Substitutions in a minibinder against NusB

The target is the transcription antitermination protein NusB from Thioalkalivibrio.

Target sequence: MDQCFPKRVGAVHAVSESHNPSQPAGKKPRQGGRGKRPHSTPEQRARHARSVARRRAMQALYSWQMTAAEPKDILAEFRDDEEHAKADAEYFREILIGVTRNREALDARMEPYLGRPLDQLDPVERALLWLGQWELAERIDVPYRVVINEAVDLAKRFGAEQSHRYINGVLDRLSADLRGPERSVQR

Starting binder sequence: MNEEEREGLEFLKKLIKVSIKFNVSPAEYMFDLANEFVEGNPEISEEVKEKFRELMRKYRKTLEENGDDFPEEKKEKLREVLKEVEEYIESR

Modelled complex:
């Protein structure tokens, strides 16, 4: 059952590009007054670390679908991975636990917008829709356009050719349900 | 209370909850969005706008305490503001 288009046996998590040049989240940049070239600010590093956490969470949710491993075991496996050092580890954990504990509710909320049966949804797309929906509902401090753009970017990198358009459309409709005030201001 | 008024107060409520749960201060952009939704909305009464300003001021002032740290005392004050928001919504 292991996919990401790999063999079903031995898949740990979806493999893909992990050349994110980011720095770990929460690190204080050594931005001295003597440097003239721009350096990342703490806020930029935190945003980048969250982007890495989203990618890692998508990969973990893909693995969870393929292997049915317990979320705690997937969490431990990903935290031991060298690639995880660049991620916002707490943000990753929040997504993984939040989604896996609420899968049925997340599926039910998005189902009217899928345009296809739930069981025919591509695992990468389902992971991204879970992730995006969770952020729209639980992280109102993150702008909805950022949530959608991050999910679309991941869909372009890891999904099928048209996945990003599909993800964009479903999450846009979910954002109308979950981010009404924010959307009304930005029209 | 009408739907628009409830949505504005619910947005504020959700921001406060995120701060308590995740130990974060929303970016200035999120405050600007919340304020614009309420202040620029003709469906929202001046009474509710004034209450929203009061509650937002308390929330933001509490967020400024202790910088980026969220000691339990700060979180308790945030819970008090959250309770004020919830009680106002329920009373209306």
């Amino acid at each position: 059952m292991d996919q990401c288009f790999p063999k079903r046996v031995g898949a740990v998590h979806a493999v893909s590009e992990s050349h994110n040049p980011s720095q770990p989240a929460g690190k204080k940049p050594r931005q001295g007054g003597r440097g003239k070239r721009p350096h990342s600010t703490p806020e930029q590093r935190a945003r980048h670390a969250r982007s890495v956490a989203r990618r890692r969470a998508m990969q973990a949710l893909y693995s969870w679908q393929m292997t049915a491993a317990e979320p705690k075991d997937i969490l431990a496996e990903f935290r031991d991975d060298e690639e995880h050092a660049k991620a916002d580890a707490e943000y990753f954990r929040e997504i993984l636990i939040g989604v896996t504990r609420n899968r049925e509710a997340l599926d039910a909320r998005m189902e009217p917008y899928l345009g296809r049966p739930l069981d025919q949804l591509d695992p990468v797309e389902r992971a991204l829709l879970w992730l995006g929906q969770w952020e729209l509902a639980e992280r109102i401090d993150v702008p909805y356009r950022v949530v959608i753009n991050e999910a679309v970017d991941l869909a372009k990198r890891f999904g099928a050719e048209q996945s990003h358009r599909y993800i964009n459309g479903v999450l846009d409709r979910l954002s109308a349900d979950l981010r009404g005030p924010e959307r009304s201001v930005q029209r | 209370m009408n739907e628009e008024e409830r949505e504005g107060l619910e947005f504020l409520k959700k921001l406060i909850k995120v701060s308590i749960k995740f130990n974060v201060s929303p970016a200035e952009y999120m405050f600007d969005l919340a304020n614009e939704f309420v202040e620029g909305n003709p469906e929202i009464s001046e009474e509710v706008k004034e209450k929203f300003r009061e509650l937002m001021r308390k929330y933001r002032k509490t967020l400024e305490e202790n910088g980026d740290d969220f000691p339990e005392e700060k979180k308790e004050k945030l819970r008090e503001v959250l309770k004020e928001v919830e009680e106002y919504i329920e009373s209306r």

All structures and binding changes here are computational predictions, unconfirmed by measurement.

Modeling suggests that, upon K14→R/M30→F, the binder gains a great deal of affinity for the target. Binder K14, in the first helix, only rests against target I140. Arginine keeps that contact and hydrogen bonds to the backbone of target L136, A137 and L178, despite the nearby positive charge of target R179. In the second helix, F30 adds target V142 to the D141 and P143 that methionine touched. Either substitution could account for the gain, and both enter the template, the best design so far, on which the next is built.

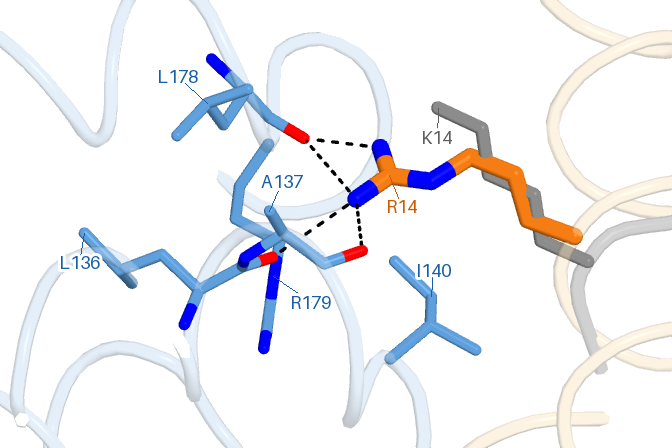
K14→R near target L136, A137, I140, L178 and R179, with the old side chain gray, the new one orange and target residues blue. Throughout, dashed lines are the polar contacts of just the one model drawn; the discussion ignores those that don't recur across predictions.

Applied to this template, L33→V is predicted to benefit binding. Both side chains meet target E182 and V185 from the second helix. Elsewhere, binder Y29 gains packing and a hydrogen bond with target E182, and binder V24 reaches target D141, although binder F37 leaves target V185. The smaller residue may let its neighbors settle closer. V33 is kept.

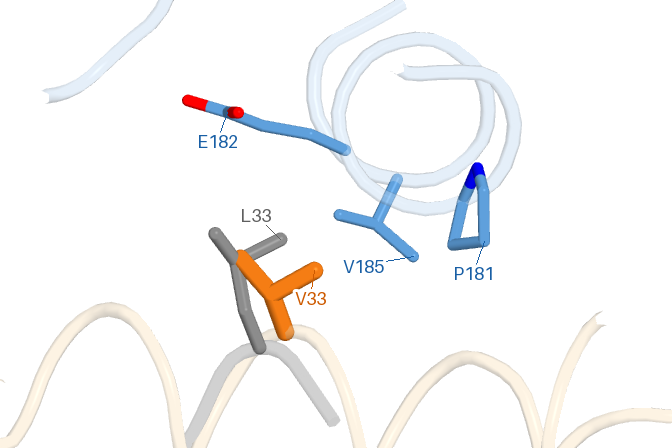
L33→V beside target P181, E182 and V185.

In the E7→F/L15→F variant, predicted recognition of the target is far poorer. In the first helix, F7 only grazes target P181, where glutamate made closer contact. F15 meets target I140 as leucine did, while binder V18 loses target R139. The rings add bulk without new partners and perhaps shift the helix. The template stays.

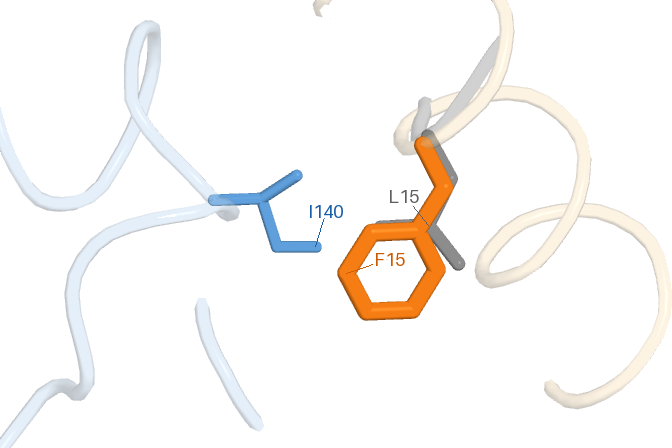
L15→F beside target I140.

Modeling suggests that V18→H/F30→R costs the binder much of its affinity. H18, in the first helix, hydrogen bonds to target D141 but loses target R139. R30 trades the ring's packing along the target's I140 to P143 loop for a backbone hydrogen bond to I140 and a salt bridge with target E182, close to the like charge of target R179. The new polar bonds apparently do not repay the lost packing, and neither substitution is kept.

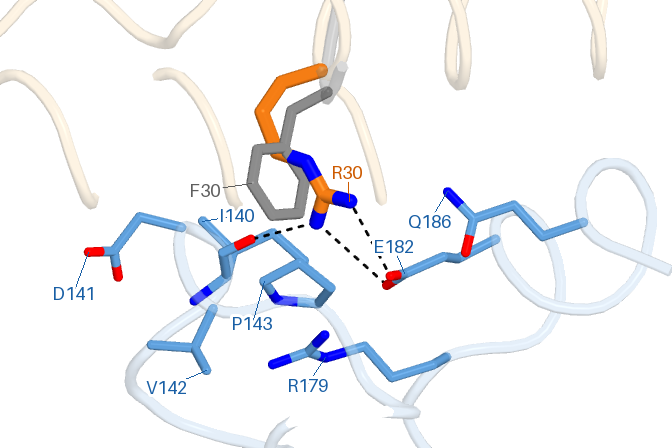
F30→R with target I140 to P143, R179, E182 and Q186.

On its own, F30→Y is predicted to be highly detrimental. Tyrosine hydrogen bonds to the backbone of target D141 but gives up target I140. Binder Y29 also stops packing against target P143 and E182, and binder V24 leaves D141. Accommodating the added hydroxyl seems to disturb the surrounding fit, so F30 stays.

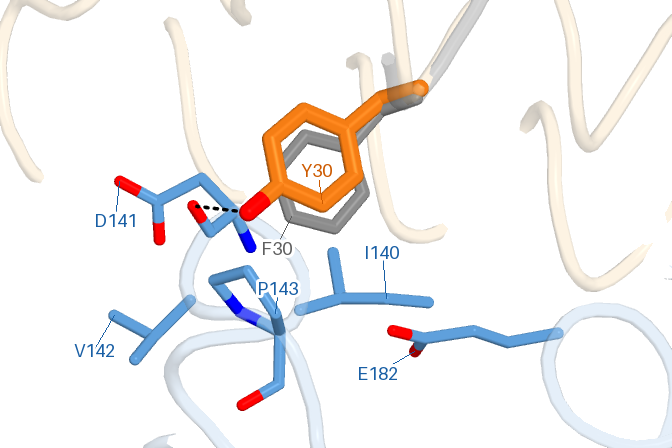
F30→Y with target I140 to P143 and E182.

In the V18→T/F30→M variant, computed recognition is about the same. Threonine, shaped like valine, retains target I140 and D141 but not R139. Methionine also holds I140 and D141, exchanging target V142 and P143 for E182, and binder F37 regains target V185. The substitutions may each be neutral or may offset each other. The template is unchanged.

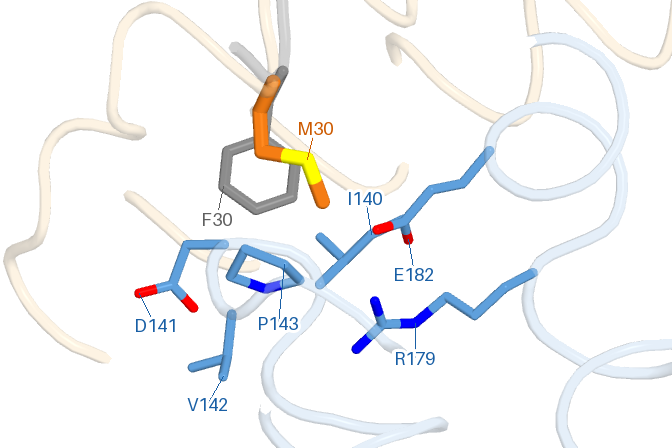
F30→M with target I140 to P143, R179 and E182.

Modeling suggests that, upon R14→V, affinity falls sharply. No reliable bound arrangement emerges, so the new contacts cannot be read. Valine's side chain cannot reproduce arginine's hydrogen bonds to the target backbone, a plausible cause of the loss. R14 stays.

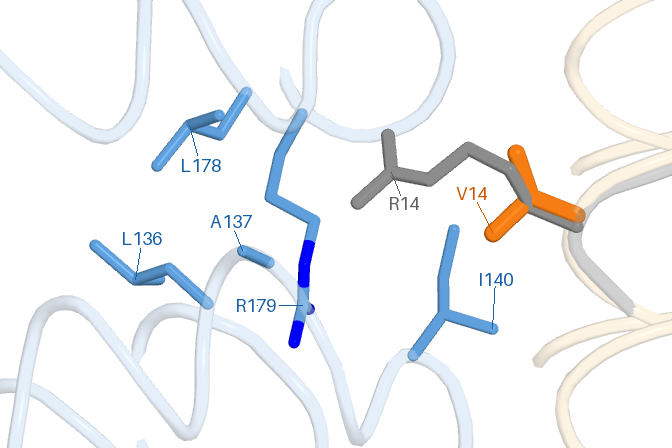
R14→V with target L136, A137, I140, L178 and R179.

Applied to the template, K21→H/F22→R is predicted to be detrimental. At this end of the first helix, H21 forfeits lysine's salt bridge with target E138 and finds no lasting partner. Binder F22 lay against target E94, W134 and R139, whereas arginine pairs with E94, loses W134 and brings positive charge close to R139. Either change could be responsible, and both are dropped.

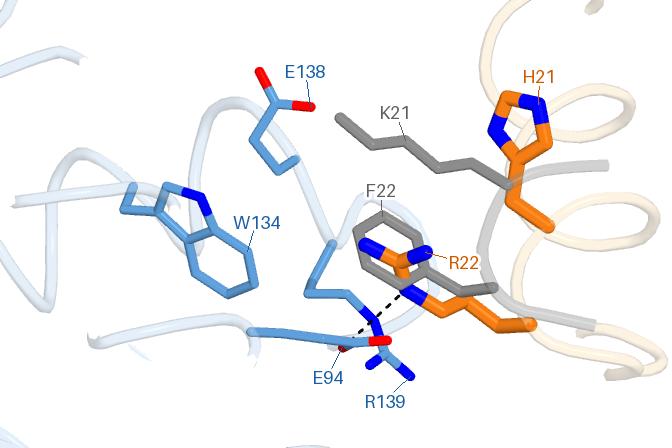
K21→H/F22→R with target E94, W134, E138 and R139.

In the A27→S/F30→M variant, recognition is predicted to be better. Binder position 27 lies in a loop and makes no persistent target contact as either residue. M30 again exchanges target V142 and P143 for E182. These contacts do not explain the gain, and serine is never tested alone. The pair becomes the new template.

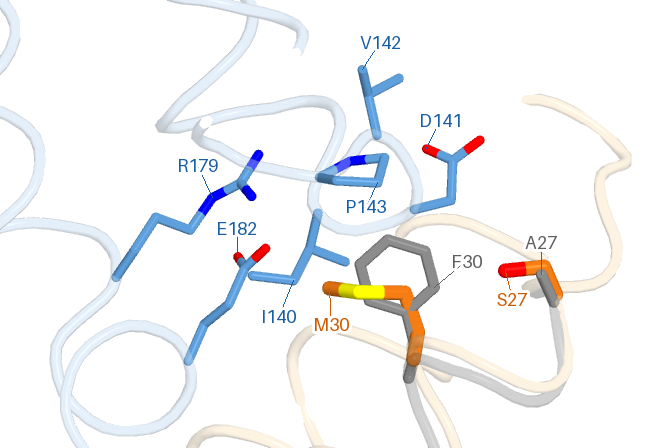
A27→S/F30→M with target I140 to P143, R179 and E182.

Modeling suggests a large loss of affinity upon R14→L/K21→F. Leucine still touches target I140 but makes none of arginine's backbone hydrogen bonds, and F21 replaces the salt bridge to target E138 with no stable contact. Binder V18 and V24 lose packing too. Hydrophobic residues seem poor replacements for these polar links, and the template stands.

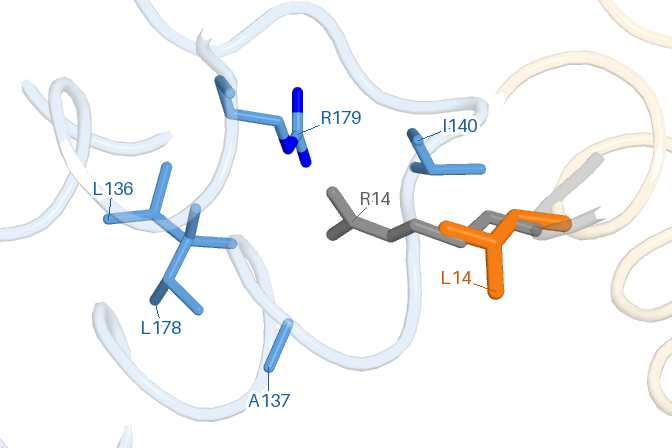
R14→L with target L136, A137, I140, L178 and R179.

The pair R14→L/F22→M is predicted to be strongly detrimental. L14 again lacks the backbone hydrogen bonds, while M22 keeps target E94 and R139 but loses the aromatic W134. Binder K21 switches its salt bridge from target E138 to E94. The substitution shared with the previous design points toward position 14, though M22 may contribute. Neither is kept.

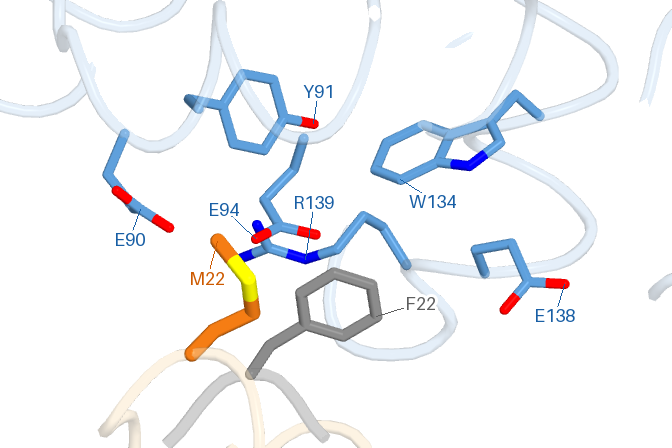
F22→M with target E90, Y91, E94, W134, E138 and R139.

In the Y29→L/M30→W variant, modeled recognition is far poorer. Binder Y29, in the second helix, lay against target P143, E182 and Q186 and hydrogen bonded to E182 and Q186. Leucine maintains none of this. W30 covers target D141 to P143 and E182 and bonds to the D141 backbone, but loses target I140, as Y30 did. Both changes may hurt, and the template stays.

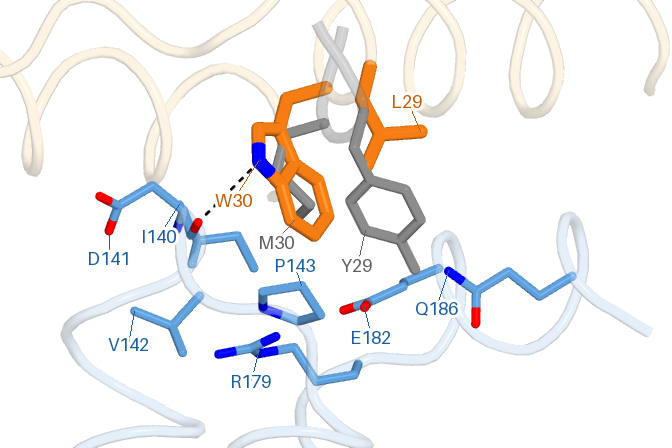
Y29→L/M30→W with target I140 to P143, R179, E182 and Q186.

Modeling suggests that, upon F37→M, the binder loses much of its affinity. This second-helix position keeps target P181 and trades target S184 for V185. The effects reach the first helix, where binder F11 loses target I140 and P181, and binder R14 loses its bond to target L136. The rigid ring may brace both helices against the target. F37 is retained.

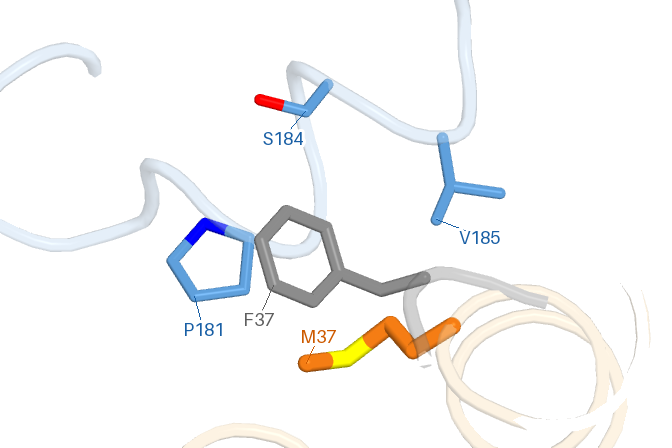
F37→M with target P181, S184 and V185.

Applied to the template, R14→K/E36→R is predicted to weaken binding. R36, in the second helix, keeps glutamate's contact with target V185 and adds a hydrogen bond to its backbone. K14 preserves the charge but only touches target I140, and binder V18 and K21 lose contacts. Although the substitutions are not separated, this suggests that position 14 needs arginine's branched array of hydrogen bond donors as well as any benefit from charge. Both are dropped.

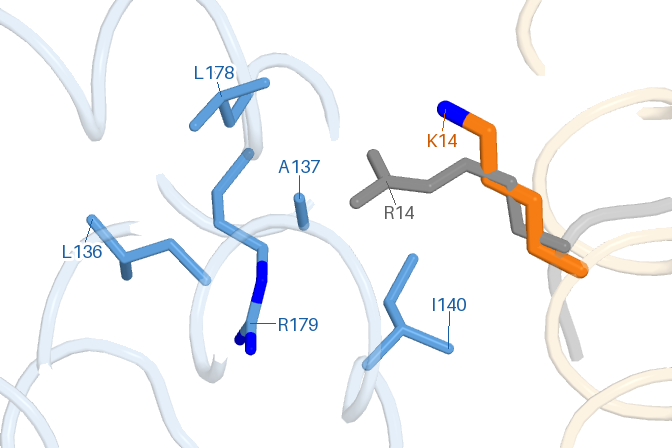
R14→K with target L136, A137, I140, L178 and R179.

In the F22→Y variant, predicted recognition is essentially unchanged. The ring still lies against target E94, W134 and R139, and adds packing and a hydrogen bond with target E138. That bond may merely replace one to water. The template keeps F22.

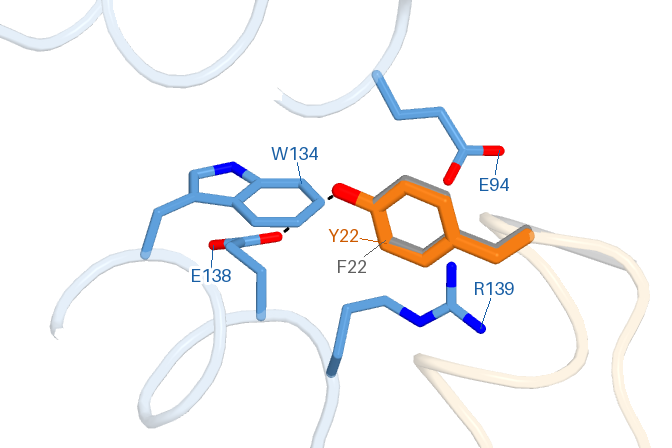
F22→Y with target E94, W134, E138 and R139.

The best design overall carries K14→R/A27→S/L33→V, with position 30 back at methionine. It is predicted to bind far better than the start, and its interface is modeled with confidence.

Final binder sequence: MNEEEREGLEFLKRLIKVSIKFNVSPSEYMFDVANEFVEGNPEISEEVKEKFRELMRKYRKTLEENGDDFPEEKKEKLREVLKEVEEYIESR

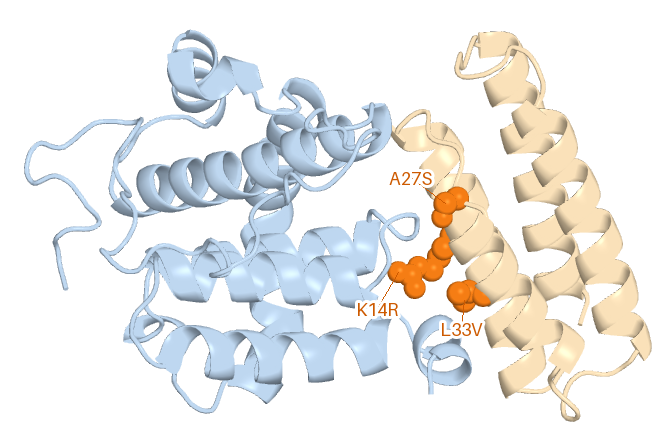
The final complex, with the target pale blue, the binder pale orange and side chains that differ from the start as orange spheres.

The predictions favor a binder that covers the target's R139 to P143 loop and its P181 to Q186 helical stretch with mostly nonpolar side chains, supported by well-placed polar ones. On the binder's first helix, they favor arginine at 14 for bonding to the target backbone, F11, L15 and V18 around target I140, lysine at 21 for target E138, and phenylalanine or tyrosine at 22 against target W134. On the second, they favor tyrosine at 29, methionine or phenylalanine at 30, the compact valine at 33 and phenylalanine at 37. Binder S27 accompanies a gain without an evident contact.

They disfavor replacing binder R14 or F37 and placing tyrosine at 30. On the less direct evidence of paired substitutions, they also disfavor arginine or tryptophan at 30, added rings at 7 and 15, and the loss of K21 or Y29. A new hydrogen bond is not expected to help when it comes at the cost of packing around target I140.